# Antibody variants against a rhodanese domain-containing protein

The surface covered by this antibody Fv lay mostly near the N-terminus of its target, a rhodanese domain-containing protein from Pseudomonadota. It ran along a helix, through a short strand and onto an acidic patch on the next helix, with residues from later in the chain alongside. All structures and binding effects described here were predicted by computation, and none was measured.

Target sequence: MGFKALLGRANTEIETISVDDAKDHLASKDVLFIDVRETQEVQNTGGLPGHVHVPRGFLEFIADPESPMHKPELSSGKRLVLYCASGGRSALAAKTLQDMGITDVCHIAGGYTAWVESGGPTE

Starting design: VH: EVQLVQSGAEVKKPGSSVKVSCKASGYTFTAYAMHWVRQAPGQGLEWIGEILVEYDYINYNQKFKDRATLTVDKSTSTAYMELSSLRSEDTAVYYCARSAGRTSSSGRFDIWGQGTLVTVSS VL: DIQMTQSPSSVSASVGDRVTITCKASQGNGNNRAWYQQKPGKSPKLLIYARSRRASGVPSRFSDSGSGTDFTLTISSLQPEDFATYFCQQRYKQSLTFGGGTKVEIK

Predicted complex (target, then binder):
């Protein structure tokens, strides 16, 4: 099973939203943007306003309330809106969170790249 | 100008197969998922399956996985649905439908083909 | 497999009436749901998707509410063009399921 099969399966199960849908959430206090890119990527480009940085490699440990690495924001009841650079890593991350029982999760089609190309604000 | 145009109506005998085509135009074919849905006369909608063209990934409704085959021809932007071992209860209008989200199989069918009536009778 | 129970199967109504259509899923979280309208001899048309978002050009008299496995389409003031059959849909995990349909007829 290769990366295309993993992405295909994830994309049949997860919720994907457009950049335009994600922009509607900028003023919402019920949404948390999660940047799953590597630290260097975020340092080079910034991220979405108000994002919490959760590198893909630590996702399971940061998301699980039983982990000493847990960030309480991820269990606050807010909808988690994941993104990466182009949508691949965030699709796999969303699938992982769903498998862990975290169900109010979606990710942004086209990721940070599509967000910037559409004129979305950054921080 | 985004269109899905399906092949014409077919009359088939029990035990045979049918292959319905769906020609896409006006959008980047490989960037969207294609779904197949059928509707028996006077009945509701029944999902057959999907193909995520970008990923070459196919997901069937379990009811159909042993008889349905979904394929695409990227060079002609055409999707195909083949249903084998036909029986009278397979008589239906068969639709192709595009997912509204790019590369995503979100289940938002914003563009539908015109439908293809397949009649299975002895 | 996920079962969808849509009710009522039909309703007779007059122009100006409020019409309510309910769907119940055996499983799901309600995050990826949609409503379609179908007129005789035509392909279905998307009305509402995801978390109660209206598709482009759909009048505001169409609204969706609910969460989890239960959700409802409301037509607040029925118009002559709204006489049609309506279908709910849910996508949950790899399953995509339609409700049985509700025929809205003029009476």
């Amino acid at each position: 099973m290769g990366f295309k099969a993993l992405l295909g399966r994830a994309n049949t199960e997860i919720e994907t939203i457009s950049v335009d849908d994600a922009k509607d959430h900028l003023a919402s206090k019920d949404v948390l943007f999660i940047d799953v890119r590597e630290t260097q990527e975020v340092q080079n480009t910034g991220g979405l306003p108000g994002h919490v940085h959760v590198p893909r490699g630590f996702l399971e440990f940061i998301a699980d309330p039983e982990s000493p690495m847990h960030k309480p924001e991820l269990s606050s009841g807010k909808r988690l809106v994941l993104y990466c650079a182009s949508g691949g890593r965030s699709a796999l991350a969303a699938k992982t969170l769903q498998d862990m029982g975290i169900t109010d999760v979606c990710h942004i089609a086209g990721g940070y790249t599509a967000w910037v190309e559409s004129g979305g604000p950054t921080e | 100008e985004v269109q899905l145009v399906q092949s014409g109506a077919e009359v088939k005998k029990p035990g045979s197969s049918v292959k319905v085509s769906c020609k896409a135009s006006g959008y980047t074919f490989t960037a969207y998922a294609m779904h197949w849905v059928r509707q028996a006369p006077g009945q509701g909608l029944e999902w057959i399956g999907e193909i995520l063209v970008e990923y070459d990934y196919i997901n069937y409704n379990q009811k159909f996985k042993d008889r349905a085959t979904l394929t695409v021809d990227k060079s002609t932007s055409t999707a195909y649905m083949e249903l084998s071992s036909l029986r009278s209860e397979d008589t239906a209008v068969y639709y192709c439908a595009r997912s509204a989200g790019r590369t995503s199989s979100s289940g938002r069918f914003d563009i539908w083909g015109q439908g293809t009536l397949v009649t299975v009778s002895s | 497999d996920i079962q969808m129970t849509q009710s009522p199967s039909s309703v007779s109504a007059s122009v100006g009436d409020r019409v309510t259509i309910t769907c119940k899923a055996s499983q799901g979280n309600g995050n990826n749901r949609a409503w379609y309208q179908q007129k005789p001899g035509k392909s279905p048309k998307l009305l509402i998707y995801a978390r109660s978002r209206r598709a482009s050009g759909v009048p505001s008299r169409f609204s969706d509410s609910g969460s989890g496995t239960d959700f409802t389409l409301t037509i607040s003031s029925l118009q002559p063009e709204d006489f049609a059959t309506y279908f709910c849909q849910q996508r949950y995990k790899q399953s995509l399921t339609f409700g049985g349909g509700t025929k809205v007829e003029i009476k």

Binder residues carry the prefix VH or VL, and numbering is sequential along each chain. Each round was built on, and compared with, the best design so far, called the baseline.

At the start, VH L52, Y55 and Y57 in CDR-H2 covered the target helix between L7 and T12. VL R91 and Q94 in CDR-L3 hydrogen-bonded to target T12. In CDR-L2, VL R51 paired with target D104, and VL R53 with target D21 and D24.

## Round 1: VH E54Q and VL R53K

With VH E54Q and VL R53K, predicted affinity was higher. VH E54 had grazed target K4, whereas glutamine made no lasting contact. VL R53 had rested against target D21 and formed salt bridges with D21 and D24, of which lysine kept only the bridge to D21. These contacts did not explain the gain, and neither mutation could be credited alone. Both entered the baseline.

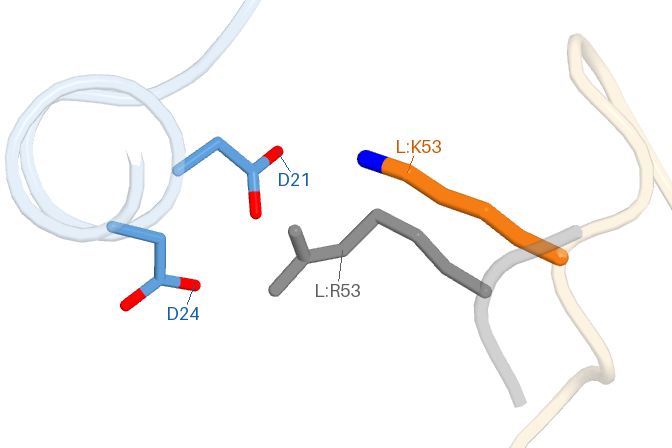
VL R53K beside target D21 and D24, with the old side chain in gray, the new one in orange and target residues in blue. Here and below, any dashes link polar atoms that lie close in one sampled model; the text follows the consensus of the predictions, so the two can differ.

## Round 2: VL R51V and VL K53Y

The variant carrying VL R51V and VL K53Y ranked far worse. In the baseline, VL R51 formed salt bridges with target E15 and D104 while lying against the like-charged R79. Valine held none of these contacts. Tyrosine at VL 53 exchanged the salt bridge to target D21 for packing on D21 and H25 and hydrogen bonds to H25 and R79.

Elsewhere, VH R108 engaged target T16 and D21, while VH S105 lost its backbone hydrogen bond with target N11, among other shifts. The new contacts probably could not repay the removal of positive charge from a loop facing acidic residues. The baseline was kept.

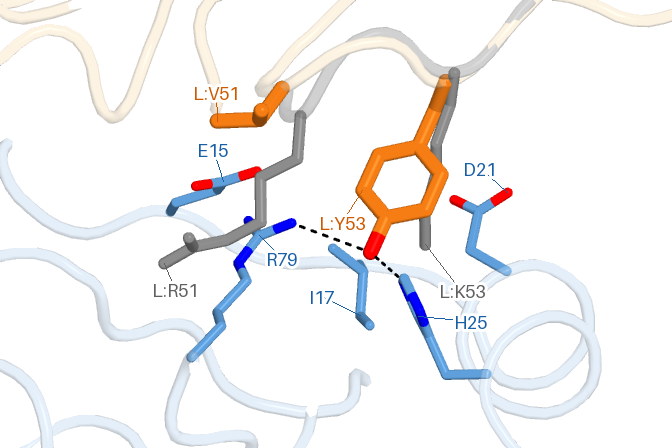
VL R51V and K53Y with target E15, I17, D21, H25 and R79, the old binder overlaid on the new pose.

## Round 3: VH E50R and VL N31Y

Computed binding went down sharply with VH E50R and VL N31Y, and both were dropped. VH E50 had lain against target T12, and VL N31 had hydrogen-bonded to the backbone of target T103. The variant could not be placed reliably on the target, so its contacts were unknown. A longer, oppositely charged side chain near T12 may have disturbed the fit, but this round did not separate the mutations.

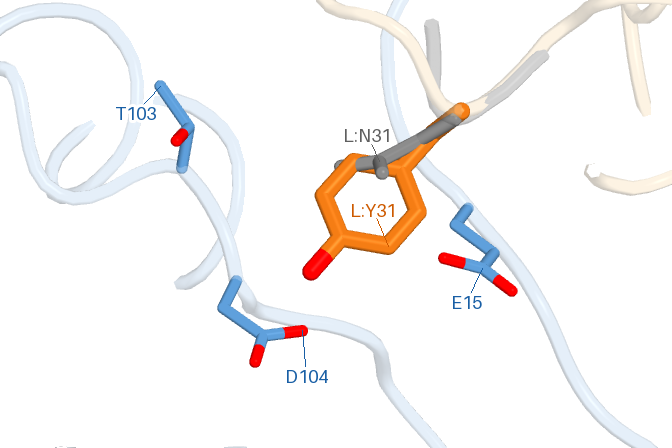
VL N31Y near target E15, T103 and D104, with the variant superimposed on the earlier design's pose.

## Round 4: VL K53R and VL Q94E

Together, VL K53R and VL Q94E had a strongly negative predicted effect. VL K53 had paired with target D21, while VL Q94 had touched target R9 and hydrogen-bonded to T12. No dependable binding geometry emerged for the variant.

Since the starting design had accommodated arginine at VL 53, suspicion fell on VL Q94E. Glutamate lacks the hydrogen-bond donor of glutamine and would bring negative charge near target E13. Neither mutation was retained.

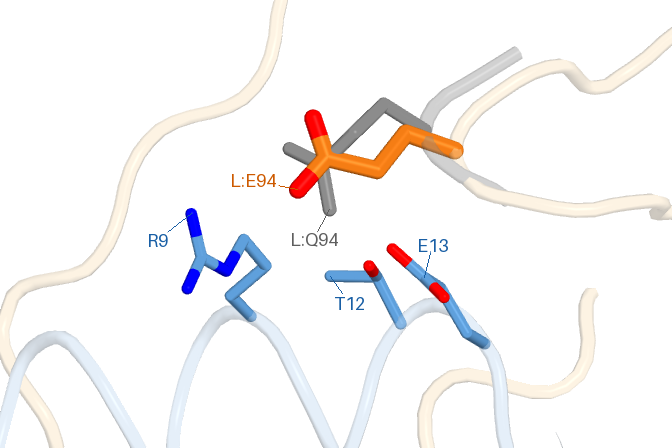
VL Q94E with target R9, T12 and E13.

## Round 5: VL R91Y

On its own, VL R91Y was far inferior by the score. The arginine had nestled against target T12 and hydrogen-bonded to its backbone. With tyrosine, the position of the Fv became uncertain. A rigid ring probably could not reproduce the reach and hydrogen-bonding geometry of the flexible arginine, which stayed in the baseline.

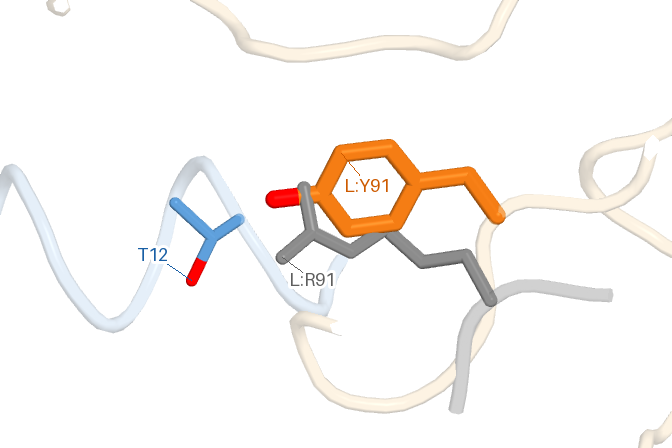
VL R91Y beside target T12.

## Round 6: VL N32L and VL K53R

Predicted affinity was much higher after VL N32L and VL K53R. The asparagine in CDR-L1 had made no persistent contact, but leucine packed along target E13, I14 and E15, where the helix led into the strand. Arginine at VL 53 kept the salt bridge to target D21 and recovered both its packing there and the bridge to D24. VL K93 loosened from target E13.

Even glutamates offer nonpolar methylene groups, and covering these plausibly made leucine useful on an acidic stretch. Its share of the gain was not isolated, however. Both mutations were carried forward.

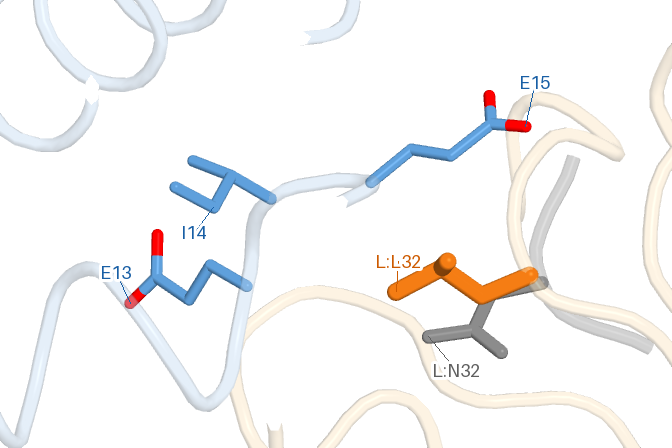
VL N32L with target E13, I14 and E15.

## Round 7: VH G101I

Computed binding went up with VH G101I, which joined the baseline. The glycine in CDR-H3 had no stable contact with the target, whereas isoleucine lay against T16 and I17 on the target strand. The branched hydrocarbon side chain probably helped by burying surface that glycine had left uncovered.

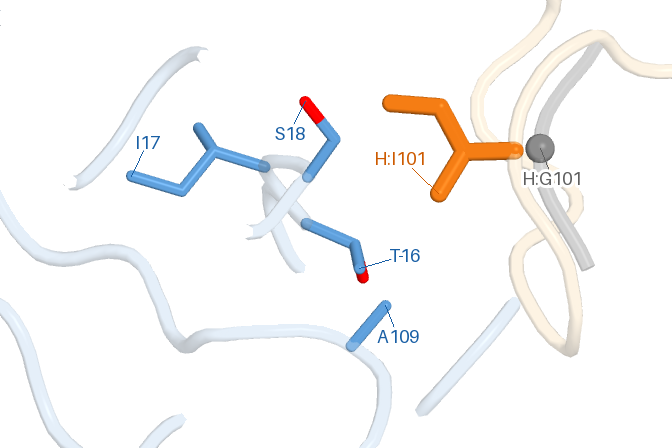
VH G101I among target T16, I17, S18 and A109.

## Round 8: VH V53I

VH V53I ranked about the same as the baseline and was not adopted. Neither valine nor isoleucine engaged the target consistently, although neighbouring VH L52 did. The extra methylene group apparently had nothing on the target to cover, a reminder that a CDR position need not be an interface position.

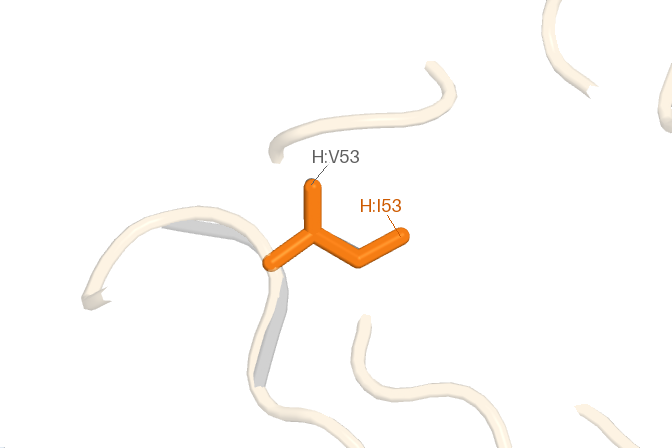
VH V53I, with no target residue near enough to be drawn.

## Round 9: VH S105A and VL L32D

The predicted effect of VH S105A with VL L32D was large and negative. Alanine at VH 105 still touched target T12, but the backbone-to-backbone hydrogen bond with N11 was gone. Aspartate at VL 32 gave up the packing along target E13, I14 and E15. VL R51 also lost its salt bridge to E15, while VH L52 gained contact with target N11.

A carboxylate near the target's glutamates was probably repelled, although a shift in the CDR-H3 backbone could also have contributed. The pair was discarded.

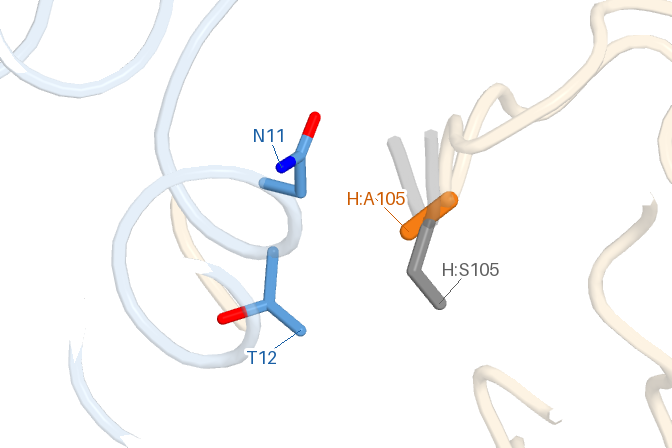
VH S105A beside target N11 and T12.

## Round 10: VH Q54E

Reverting to glutamate through VH Q54E left predicted affinity essentially unchanged. Either side chain only brushed target K4, so the opposite charges seemed too loosely associated to matter. In this background, glutamine showed no clear advantage that might account for round 1, but it remained in the baseline.

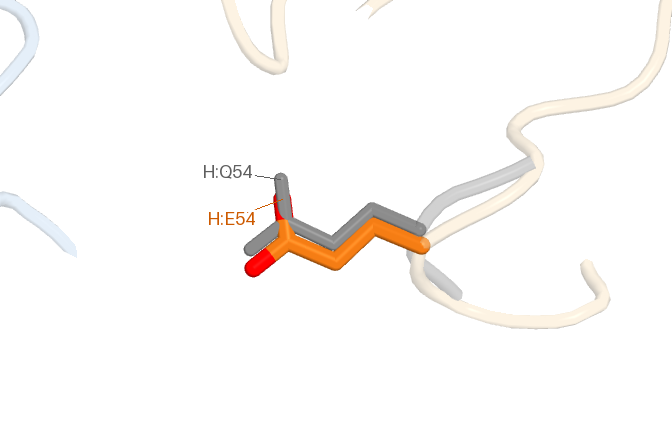
VH Q54E, with no target residue within drawing distance.

## Round 11: VL N31Y and VL K93R

The combination of VL N31Y and VL K93R was level with the baseline by the score and was not kept. Tyrosine replaced the hydrogen bond to the backbone of target T103 with packing against T103 and D104, perhaps an even trade. At VL 93, arginine skimmed target E13 as lysine had. Elsewhere, VH E50 settled against target T12, and VH T103 hydrogen-bonded to target N11.

The tolerance of tyrosine here made VH E50R the likelier cause of the loss in round 3, though the backgrounds differed.

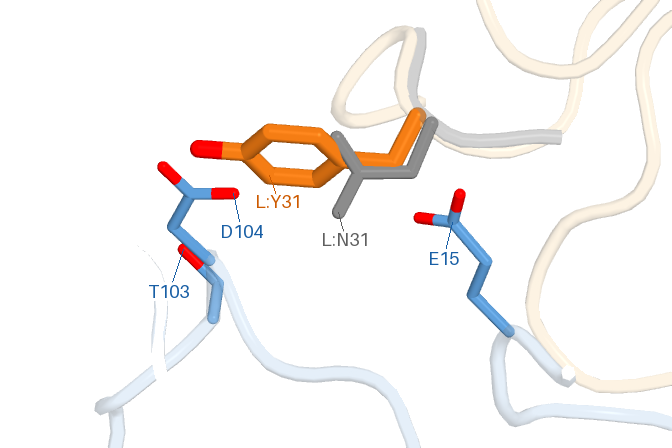
VL N31Y with target E15, T103 and D104.

## Round 12: VL K93R

Tested alone, VL K93R had a neutral predicted effect. Lysine and arginine both made only glancing contact with target E13. Exchanging one flexible cation for another seemed to matter little at so loosely engaged a position, and lysine stayed.

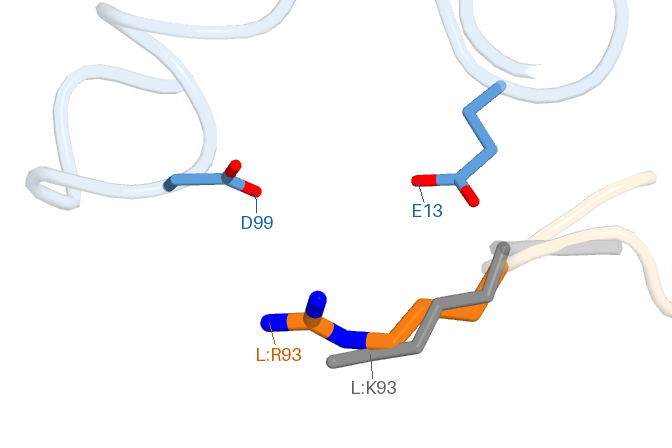
VL K93R near target E13 and D99.

## Round 13: VH E50T and VL R91H

Predicted affinity was lower with VH E50T and VL R91H. Threonine lost the marginal contact of VH E50 with target T12. Histidine preserved the hydrogen bond from VL 91 to the T12 backbone, but not the packing. VH L52 and Y57 also came away from T12, and VH L52 from target G8.

New hydrogen bonds linked VH S105, VH S106 and VL Q94 to target T12, I14 and E13, respectively. They apparently did not make up for looser packing around the helix. Neither mutation could be blamed alone, and the baseline stood.

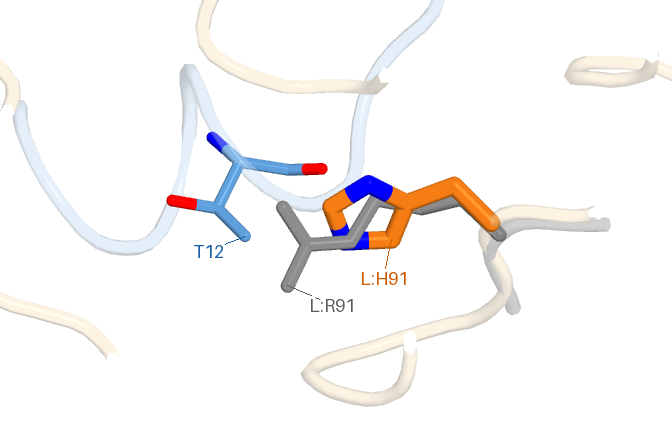
VL R91H beside target T12.

## Round 14: VH T103Y

Computed binding held steady with VH T103Y. Threonine had only just reached target N11, and the much larger tyrosine did no more. The ring probably remained mostly in solvent, where added bulk offers little. The mutation was not carried forward.

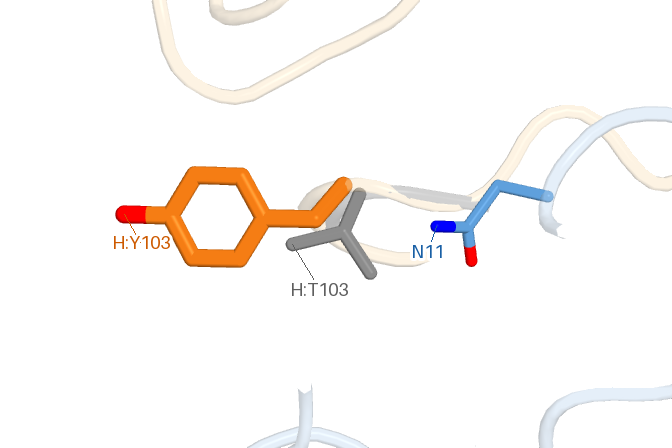
VH T103Y near target N11.

## Round 15: VH Y55G and VL L32D

With VH Y55G and VL L32D, the design ranked far worse and was set aside. VH Y55 had covered target K4, L7 and G8, and VL L32 had covered target E13 through E15. The variant's placement was too uncertain to assign new contacts. Removing packing at both ends of the helix was a plausible cause. Because VL L32D had also appeared in the large loss of round 9, the separate cost of VH Y55G remained unknown.

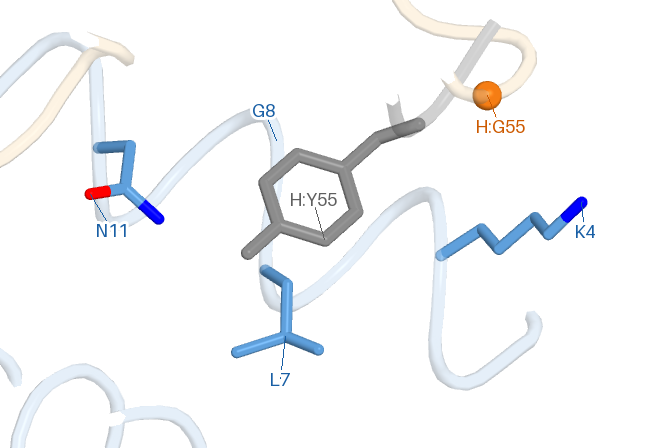
VH Y55G with target K4, L7, G8 and N11, the variant overlaid on the earlier design's pose.

## The final design

The best design was the baseline set in round 7. It ranked far better than the start and had a confidently predicted interface. It differed from the start by VH E54Q, VH G101I and VL N32L, since VL 53 had returned to arginine.

Final sequence: VH: EVQLVQSGAEVKKPGSSVKVSCKASGYTFTAYAMHWVRQAPGQGLEWIGEILVQYDYINYNQKFKDRATLTVDKSTSTAYMELSSLRSEDTAVYYCARSAIRTSSSGRFDIWGQGTLVTVSS VL: DIQMTQSPSSVSASVGDRVTITCKASQGNGNLRAWYQQKPGKSPKLLIYARSRRASGVPSRFSDSGSGTDFTLTISSLQPEDFATYFCQQRYKQSLTFGGGTKVEIK

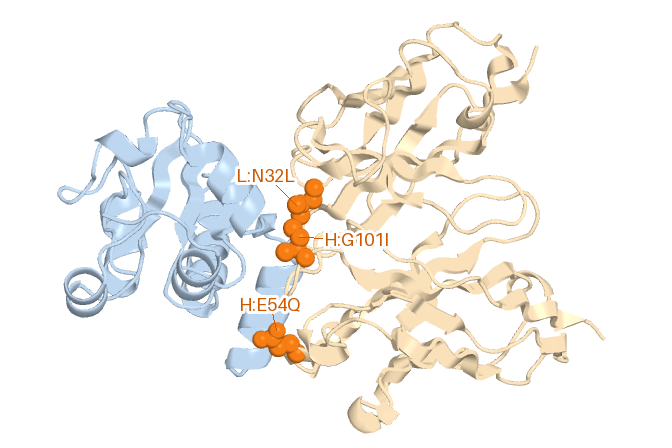
The whole final complex, with the target in pale blue, the binder in pale orange and side chains that differ from the start as orange spheres.

## What this target wanted from a binder

The predictions favored close packing along the target's first helix and strand. Aromatic and aliphatic side chains at VH 52, 55 and 57 covered the helix around target G8 and T12. Leucine at VL 32 and isoleucine at VH 101 extended that nonpolar cover from target E13 to I17. At the centre, the preferred designs held target T12 with arginine at VL 91 and glutamine at VL 94, beside the backbone hydrogen bond from VH S105 to target N11.

The acidic residues were best matched by positive side chains: VL R51 for target E15 and D104, VH R108 for E15, and arginine or lysine at VL 53 for D21, with arginine also reaching D24. The substitutions tested singly at VH 53, VH 54, VH 103 and VL 93 made little predicted difference.

The clearest thing to avoid was tyrosine at VL 91. With less certainty, because the mutations came in pairs, the predictions also disfavored acidic residues at VL 32 or VL 94, arginine at VH 50, stripping positive charge from CDR-L2, and giving up packing on the helix, even in return for new hydrogen bonds.